Editing an antibody Fv against an actinomycete transcriptional regulator

The target was a transcriptional regulator from Actinomycetes, or possibly one domain of it: MKPQTAAKKLNIYLPATPQEFQDSTVSHDEFVALQSDPPQWLQDLRREGPHPRPEVARKLGITITALKANDMDKPLTTADIKALLENQPEWLRSARSSLAENRPGAGTDES

The starting antibody Fv, numbered sequentially along each chain, was: VH: QVQLVQSGAEVKKPGASVKVSCKAFGYTSTTGTIHWVRQAPGQGLEWVGWINLSNGATNYAQKFQGRVTMTRDTSISTAYMELSRLRSDDTAVYYCARSLPFRGYFDIWGQGTMVTVSS VL: DIQMTQSPSSVSASVGDRVTIACRASESIKRYLNWYQQRPGKAPQLLIYAASKLHSGVPSRFSGSGSGTDFTLTINSLQPEDFATYYCQQDYSNPPTFGGGTKLEIK

All structures and outcomes here were computed rather than measured, so every effect on binding is a prediction.

The first variant changed heavy phenylalanine 102 to tyrosine and heavy arginine 103 to glutamine, both in CDR-H3. Heavy Phe102 nestled among target Glu20, Phe21, Ser24, Val26, Glu30, Leu34 and Trp41, its backbone hydrogen-bonding to Glu20 and Trp41. Heavy Arg103 hydrogen-bonded to the backbone of target Asp37 and lay against Pro39. In this binder, the pair was predicted to reduce binding. The complex could not be modeled reliably, and neither edit could be blamed separately. The starting sequence remained the working design.

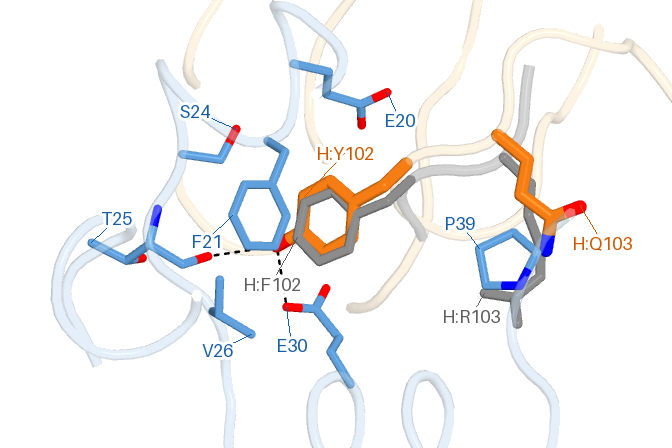
Heavy phenylalanine 102 to tyrosine and arginine 103 to glutamine, with old side chains gray, new ones orange and target residues, including Glu20, Phe21 and Pro39, blue. Dashes in these pictures mark polar contacts in a single prediction; a bond that most other predictions lack is treated as absent in the text.

The next variant changed heavy phenylalanine 102 to methionine and light lysine 53, a CDR-L2 residue that grazed target Gln40 and Gln43, to threonine. These edits compromised predicted affinity, and the new contacts were uncertain. Flexible methionine may have been a poor substitute for a flat ring, though the light edit could also have contributed.

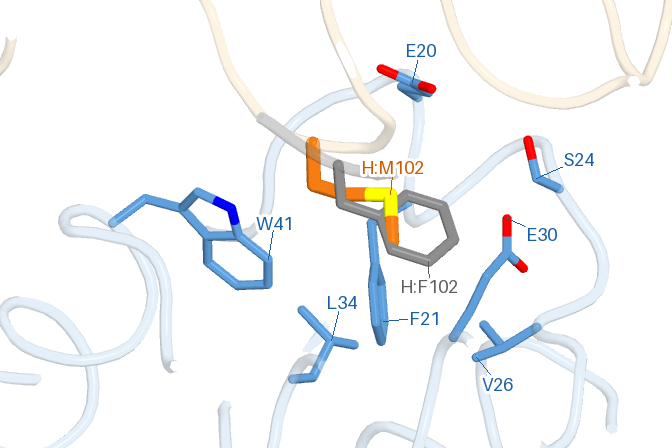
Heavy phenylalanine 102 to methionine, with target Phe21, Val26, Leu34 and Trp41.

In CDR-L1, light tyrosine 32 to aspartate replaced a side chain that rested against target Gln40, Trp41 and Asp44 and hydrogen-bonded to Asp44. Predicted affinity was essentially unaltered, and the edit was not kept. Light Asp32 only brushed target Gln40 and Trp41, and the contacts did not explain why the loss cost so little.

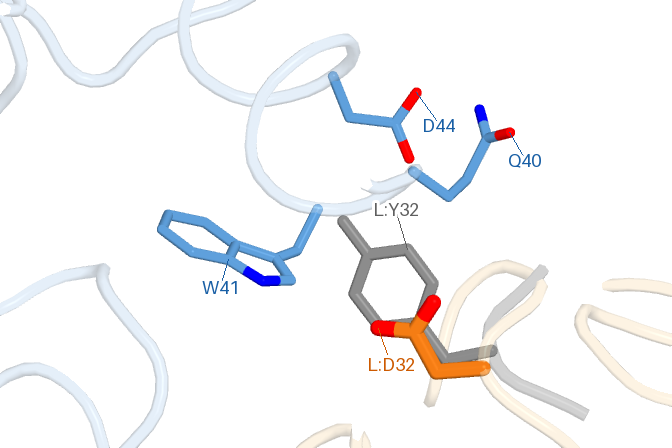
Light tyrosine 32 to aspartate, with target Gln40, Trp41 and Asp44.

Heavy phenylalanine 102 to glutamine put an amide in place of the ring beside target Phe21, Val26, Leu34 and Trp41. Binding was expected to decrease relative to the working design. No dependable binding geometry emerged, but this lone edit suggested that those nonpolar neighbors were better served by the ring.

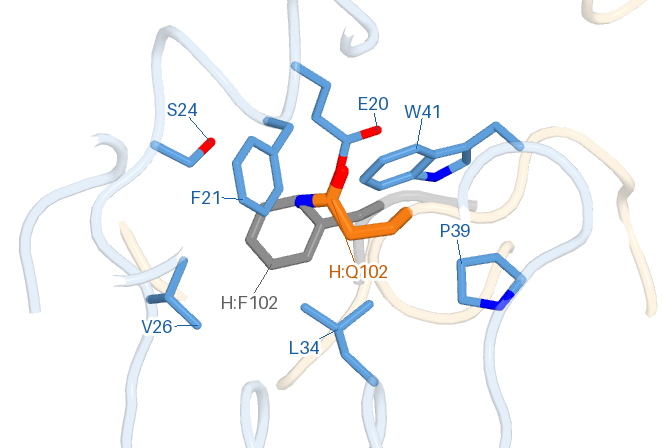
Heavy phenylalanine 102 to glutamine, with target Phe21, Val26, Leu34 and Trp41.

Heavy phenylalanine 102 to isoleucine offered the same target patch a branched hydrocarbon. Grafting it onto the working design loosened the predicted grip and left the antibody's placement unclear. Because isoleucine is also hydrophobic, the ring's size and flat shape probably mattered too.

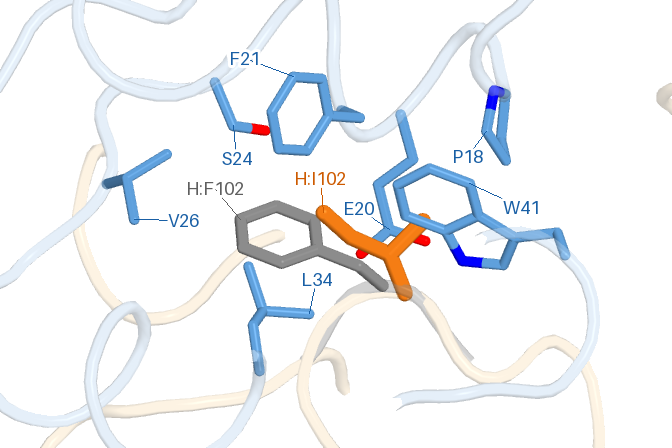
Heavy phenylalanine 102 to isoleucine, with target Pro18, Phe21, Val26, Leu34 and Trp41.

Heavy phenylalanine 102 to leucine was then combined with heavy serine 54 to phenylalanine, at a CDR-H2 position that hydrogen-bonded to target Glu30. With both introduced, computed affinity fell. The model was too uncertain to show new contacts. Leucine may have shared isoleucine's shortcomings, but its effect could not be separated from the added bulk at heavy position 54.

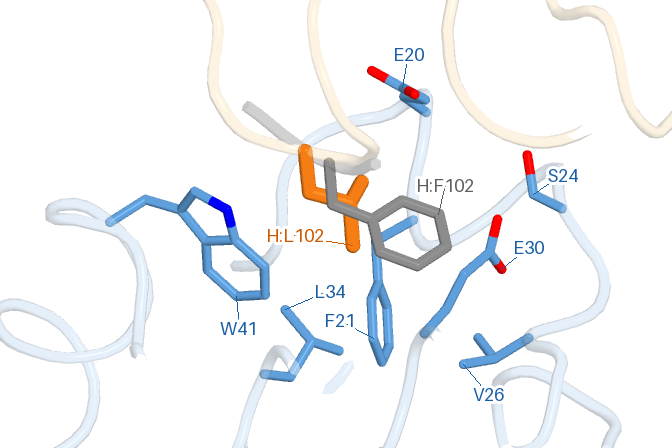
Heavy phenylalanine 102 to leucine, with target Phe21, Val26, Glu30 and Trp41.

Within CDR-H2, heavy asparagine 52 to glycine and heavy serine 54 to methionine replaced hydrogen-bond partners of target Glu20 and Glu30, respectively. In this binder, the edits did not appreciably alter predicted binding, and they were set aside. Neither new residue kept a lasting contact with the target, which suggested that those hydrogen bonds were dispensable, perhaps because water could replace them.

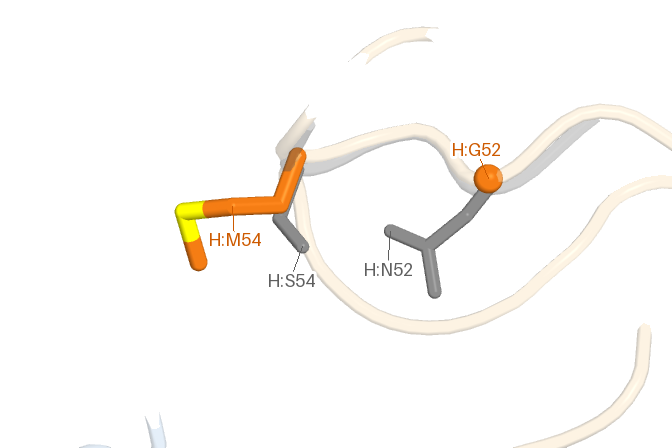
Heavy asparagine 52 to glycine and serine 54 to methionine, with the old binder laid onto the new pose and no target residue near enough to draw.

Another variant joined heavy phenylalanine 102 to isoleucine with light tyrosine 32 to leucine, replacing rings that both touched target Trp41. The combination compromised modeled affinity and yielded no trustworthy arrangement of the complex. Isoleucine had already fared worse alone, so this revealed little about the light edit.

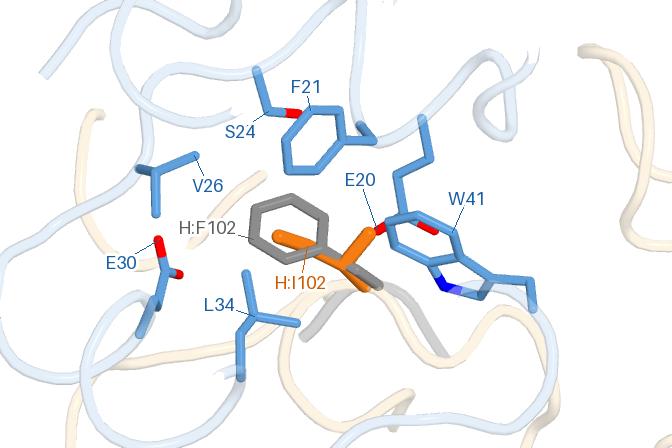
Heavy phenylalanine 102 to isoleucine, with target Glu20, Phe21, Leu34 and Trp41.

Heavy phenylalanine 102 to glutamate placed a negative charge where the ring had met both the nonpolar patch and target Glu20 and Glu30. Predicted affinity was compromised, and the binding mode was unresolved. Burying a carboxylate is costly, especially near other acids, which plausibly added to the loss of the ring.

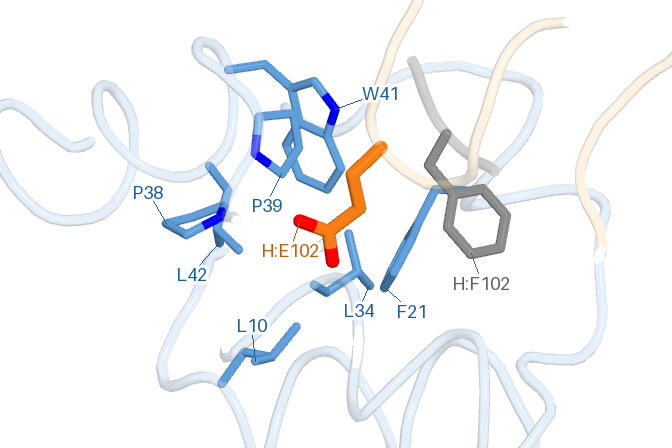
Heavy phenylalanine 102 to glutamate, laid onto the earlier design's pose, with target Phe21, Leu34, Pro39 and Trp41.

Heavy phenylalanine 102 to histidine, at the same patch, came with light lysine 53 to asparagine, at the fringe of target Gln40 and Gln43. This variant was expected to bind less well than the working design. Its contacts could not be assigned with confidence. Histidine's smaller, more polar ring may have suited the patch poorly, although that edit was not tested alone.

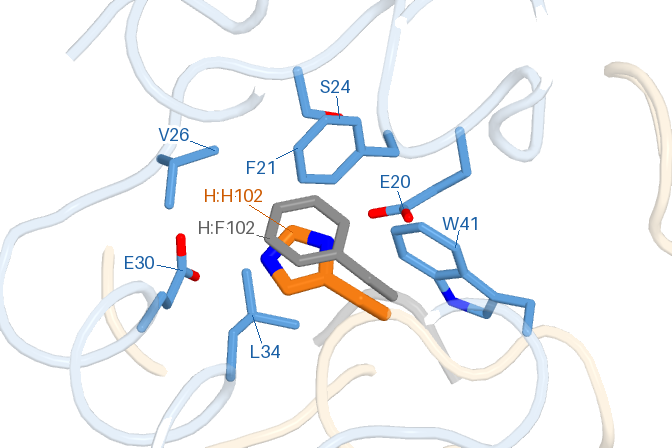
Heavy phenylalanine 102 to histidine, with target Phe21, Val26, Leu34 and Trp41.

In CDR-H1, heavy threonine 33 to tyrosine enlarged a residue that sat against target Glu20 and hydrogen-bonded to it. Adding this edit to the working design loosened its modeled grip. No convincing complex resulted, possibly because tyrosine crowded the site and carried its hydroxyl too far out to preserve the bond.

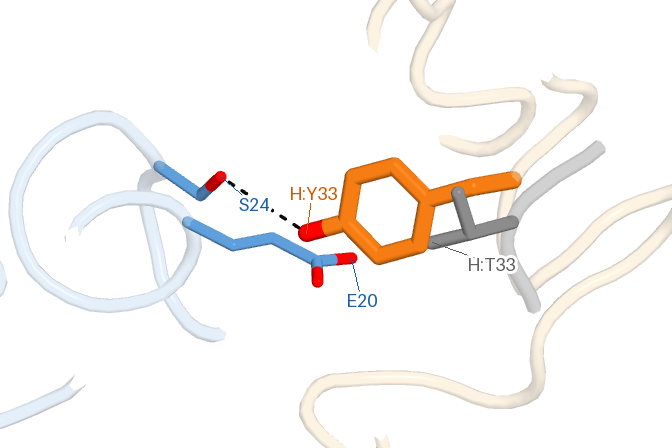
Heavy threonine 33 to tyrosine, with target Glu20 and Ser24.

Light arginine 31 to lysine altered a CDR-L1 residue in glancing contact with target Gln40. With lysine introduced, predicted affinity held steady, and the working design kept arginine. Light Lys31 made no persistent contact, but it preserved the charge and apparently had little interaction to lose.

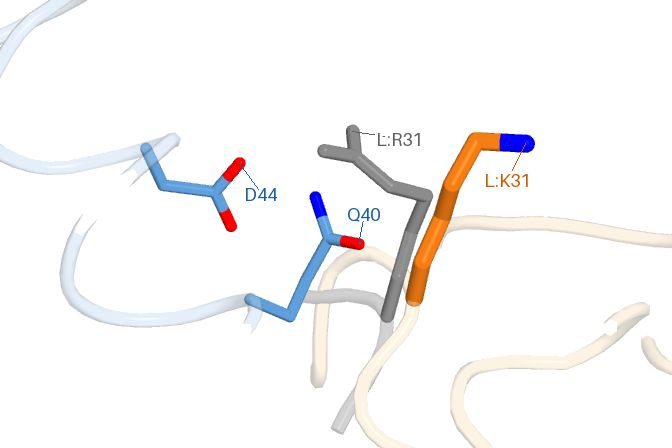
Light arginine 31 to lysine, with target Gln40 and Asp44.

Heavy asparagine 55 to leucine changed a CDR-H2 residue that leaned on target Ser24 and hydrogen-bonded to the backbone and side chain of Thr25. In this binder, the edit left predicted binding about the same and was not adopted. Heavy Leu55 lay against target Thr25, so nonpolar contact may have offset the lost hydrogen bonds.

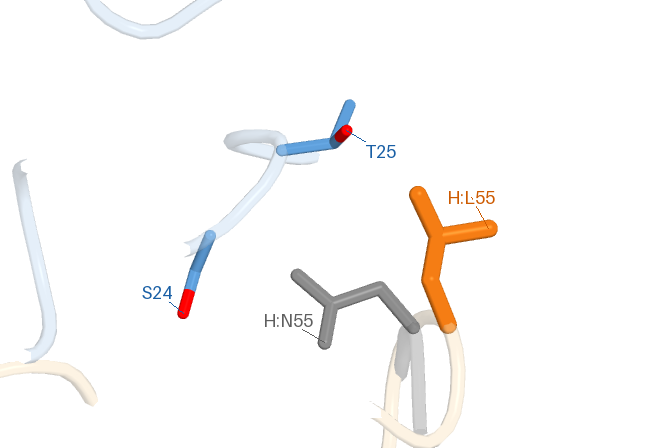
Heavy asparagine 55 to leucine, with target Ser24 and Thr25.

Heavy arginine 103 to lysine was tried together with light arginine 31 to isoleucine. The heavy arginine had engaged the backbone of target Asp37 and the ring of Pro39, while the light one had skimmed target Gln40. These edits compromised predicted affinity and were dropped, and the model gave no reliable view of the new contacts. Lysine may have lacked the reach to hold the backbone hydrogen bond, or isoleucine may have removed a useful positive charge near the target's acids, but the two effects could not be told apart.

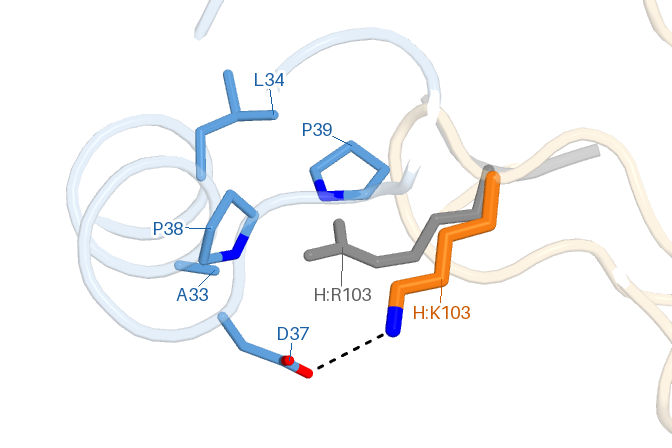
Heavy arginine 103 to lysine, with target Leu34, Asp37, Pro38 and Pro39.

Heavy asparagine 55 to aspartate, beside target Ser24 and Thr25, was paired with light lysine 30 to arginine, at a CDR-L1 position with no regular target contact. Predicted affinity was greatly improved, and this variant became the working design. Heavy Asp55 preserved the contacts with target Ser24 and Thr25. Light Arg30 pressed against target Asp44 and formed salt bridges with Asp44 and Glu48, while heavy Arg103 gained a salt bridge with target Asp37. Arginine's broad charged group plausibly suited acids a helical turn apart, but neither edit was isolated, so the credit belonged to the pair.

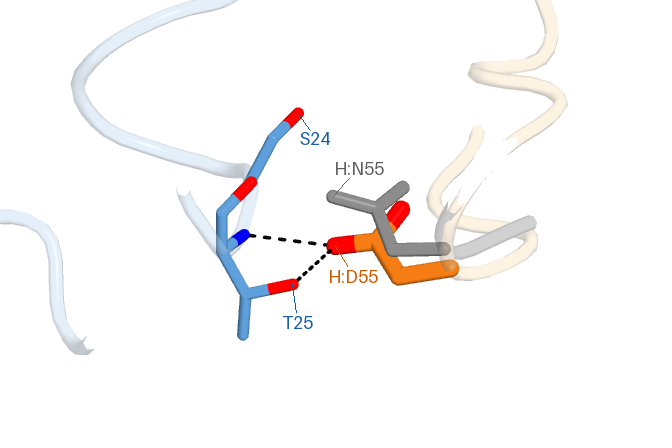
Heavy asparagine 55 to aspartate, with target Ser24 and Thr25.

Light tyrosine 32 to phenylalanine took the hydroxyl off a side chain that touched target Gln40, Trp41 and Asp44 and hydrogen-bonded to Asp44. Binding was expected to decrease relative to the working design, so tyrosine stayed. Light Phe32 still rested on target Gln40 and Trp41, and heavy Phe102 picked up contact with Trp41, but the light ring no longer engaged target Asp44. The missing hydrogen bond was unlikely to be the whole reason, since aspartate had also lost it with little effect. Perhaps this spot preferred a polar group, or the bond mattered more in the updated working design.

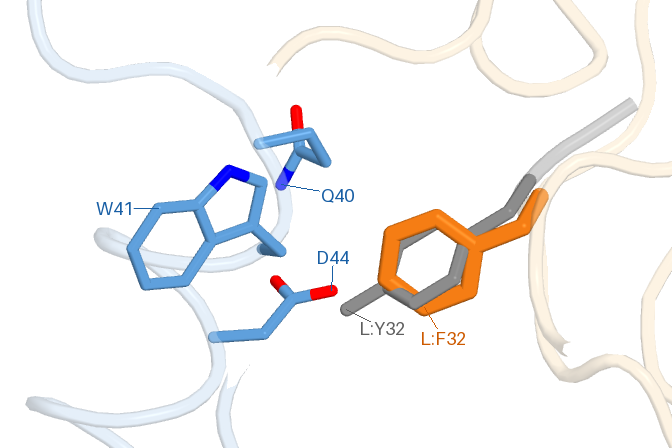
Light tyrosine 32 to phenylalanine, with target Gln40, Trp41 and Asp44.

In CDR-L3, light proline 96 to tyrosine changed a residue with no sustained target contact. Grafting it onto the working design improved the predicted grip, and the edit was kept. Light Tyr96 made no sustained contact either, but interactions shifted elsewhere. Light Arg31 settled against target Gln40 and gained a salt bridge with Glu48, while light Arg30 let go of target Asp44 and heavy Arg103 lost its salt bridge with target Asp37. These exchanges did not clearly explain the gain, which may have come indirectly from a change in loop shape or in how the two chains fitted together.

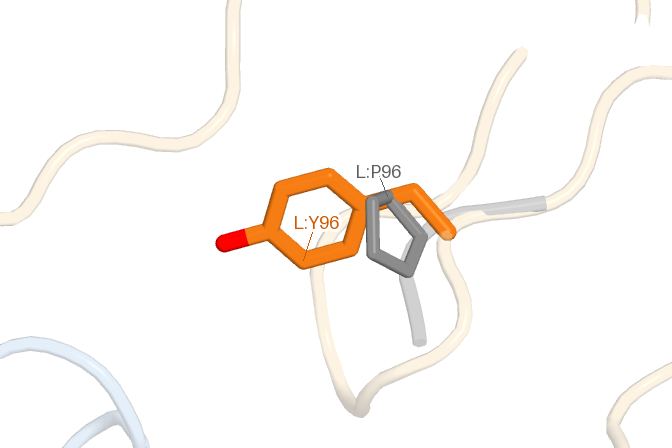
Light proline 96 to tyrosine, with no target residue near enough to draw.

The best design overall carried heavy asparagine 55 to aspartate, light lysine 30 to arginine and light proline 96 to tyrosine. It was predicted to bind far better than the start, and its interface was modeled with moderate confidence. Its sequence was: VH: QVQLVQSGAEVKKPGASVKVSCKAFGYTSTTGTIHWVRQAPGQGLEWVGWINLSDGATNYAQKFQGRVTMTRDTSISTAYMELSRLRSDDTAVYYCARSLPFRGYFDIWGQGTMVTVSS VL: DIQMTQSPSSVSASVGDRVTIACRASESIRRYLNWYQQRPGKAPQLLIYAASKLHSGVPSRFSGSGSGTDFTLTINSLQPEDFATYYCQQDYSNPYTFGGGTKLEIK

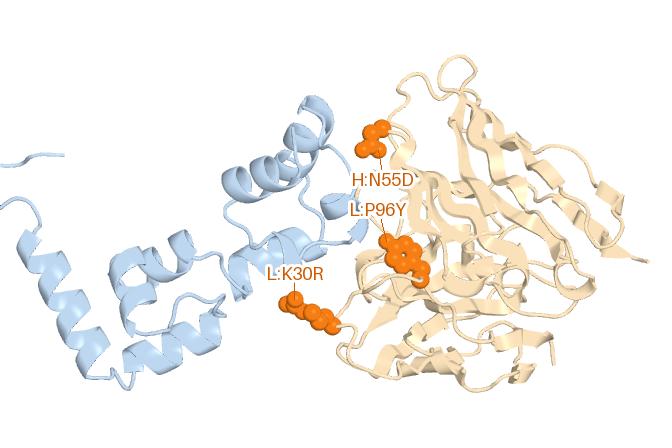
The whole final complex, with the target pale blue, the antibody pale orange and the side chains that differ from the start as orange spheres.

Against this target, the predictions most consistently favored phenylalanine at heavy position 102, set among target Phe21, Val26 and Leu34 with its backbone bonded to Glu20 and Trp41. Every variant that replaced it fared worse, though only glutamine, isoleucine and glutamate were tested alone. They also favored a small hydrogen-bonding threonine over bulky tyrosine at heavy position 33, facing target Glu20. Heavy Arg103 appeared worth keeping beside target Asp37 and Pro39, on the evidence of paired edits. CDR-H2 was more forgiving at heavy positions 52, 54 and 55, with Asp55 hydrogen-bonding to target Thr25 in the best design.

On the light chain, the predictions favored a design with Arg30 and Arg31 facing the acidic helix that carries target Asp44 and Glu48, although the benefit of light Arg30 was never separated from that of heavy Asp55. They preferred tyrosine to phenylalanine at light position 32, and tyrosine to proline at light position 96, despite its lack of steady contact. The clearest edits to avoid were replacing heavy Phe102, putting a large ring at heavy position 33 and stripping the hydroxyl from light Tyr32.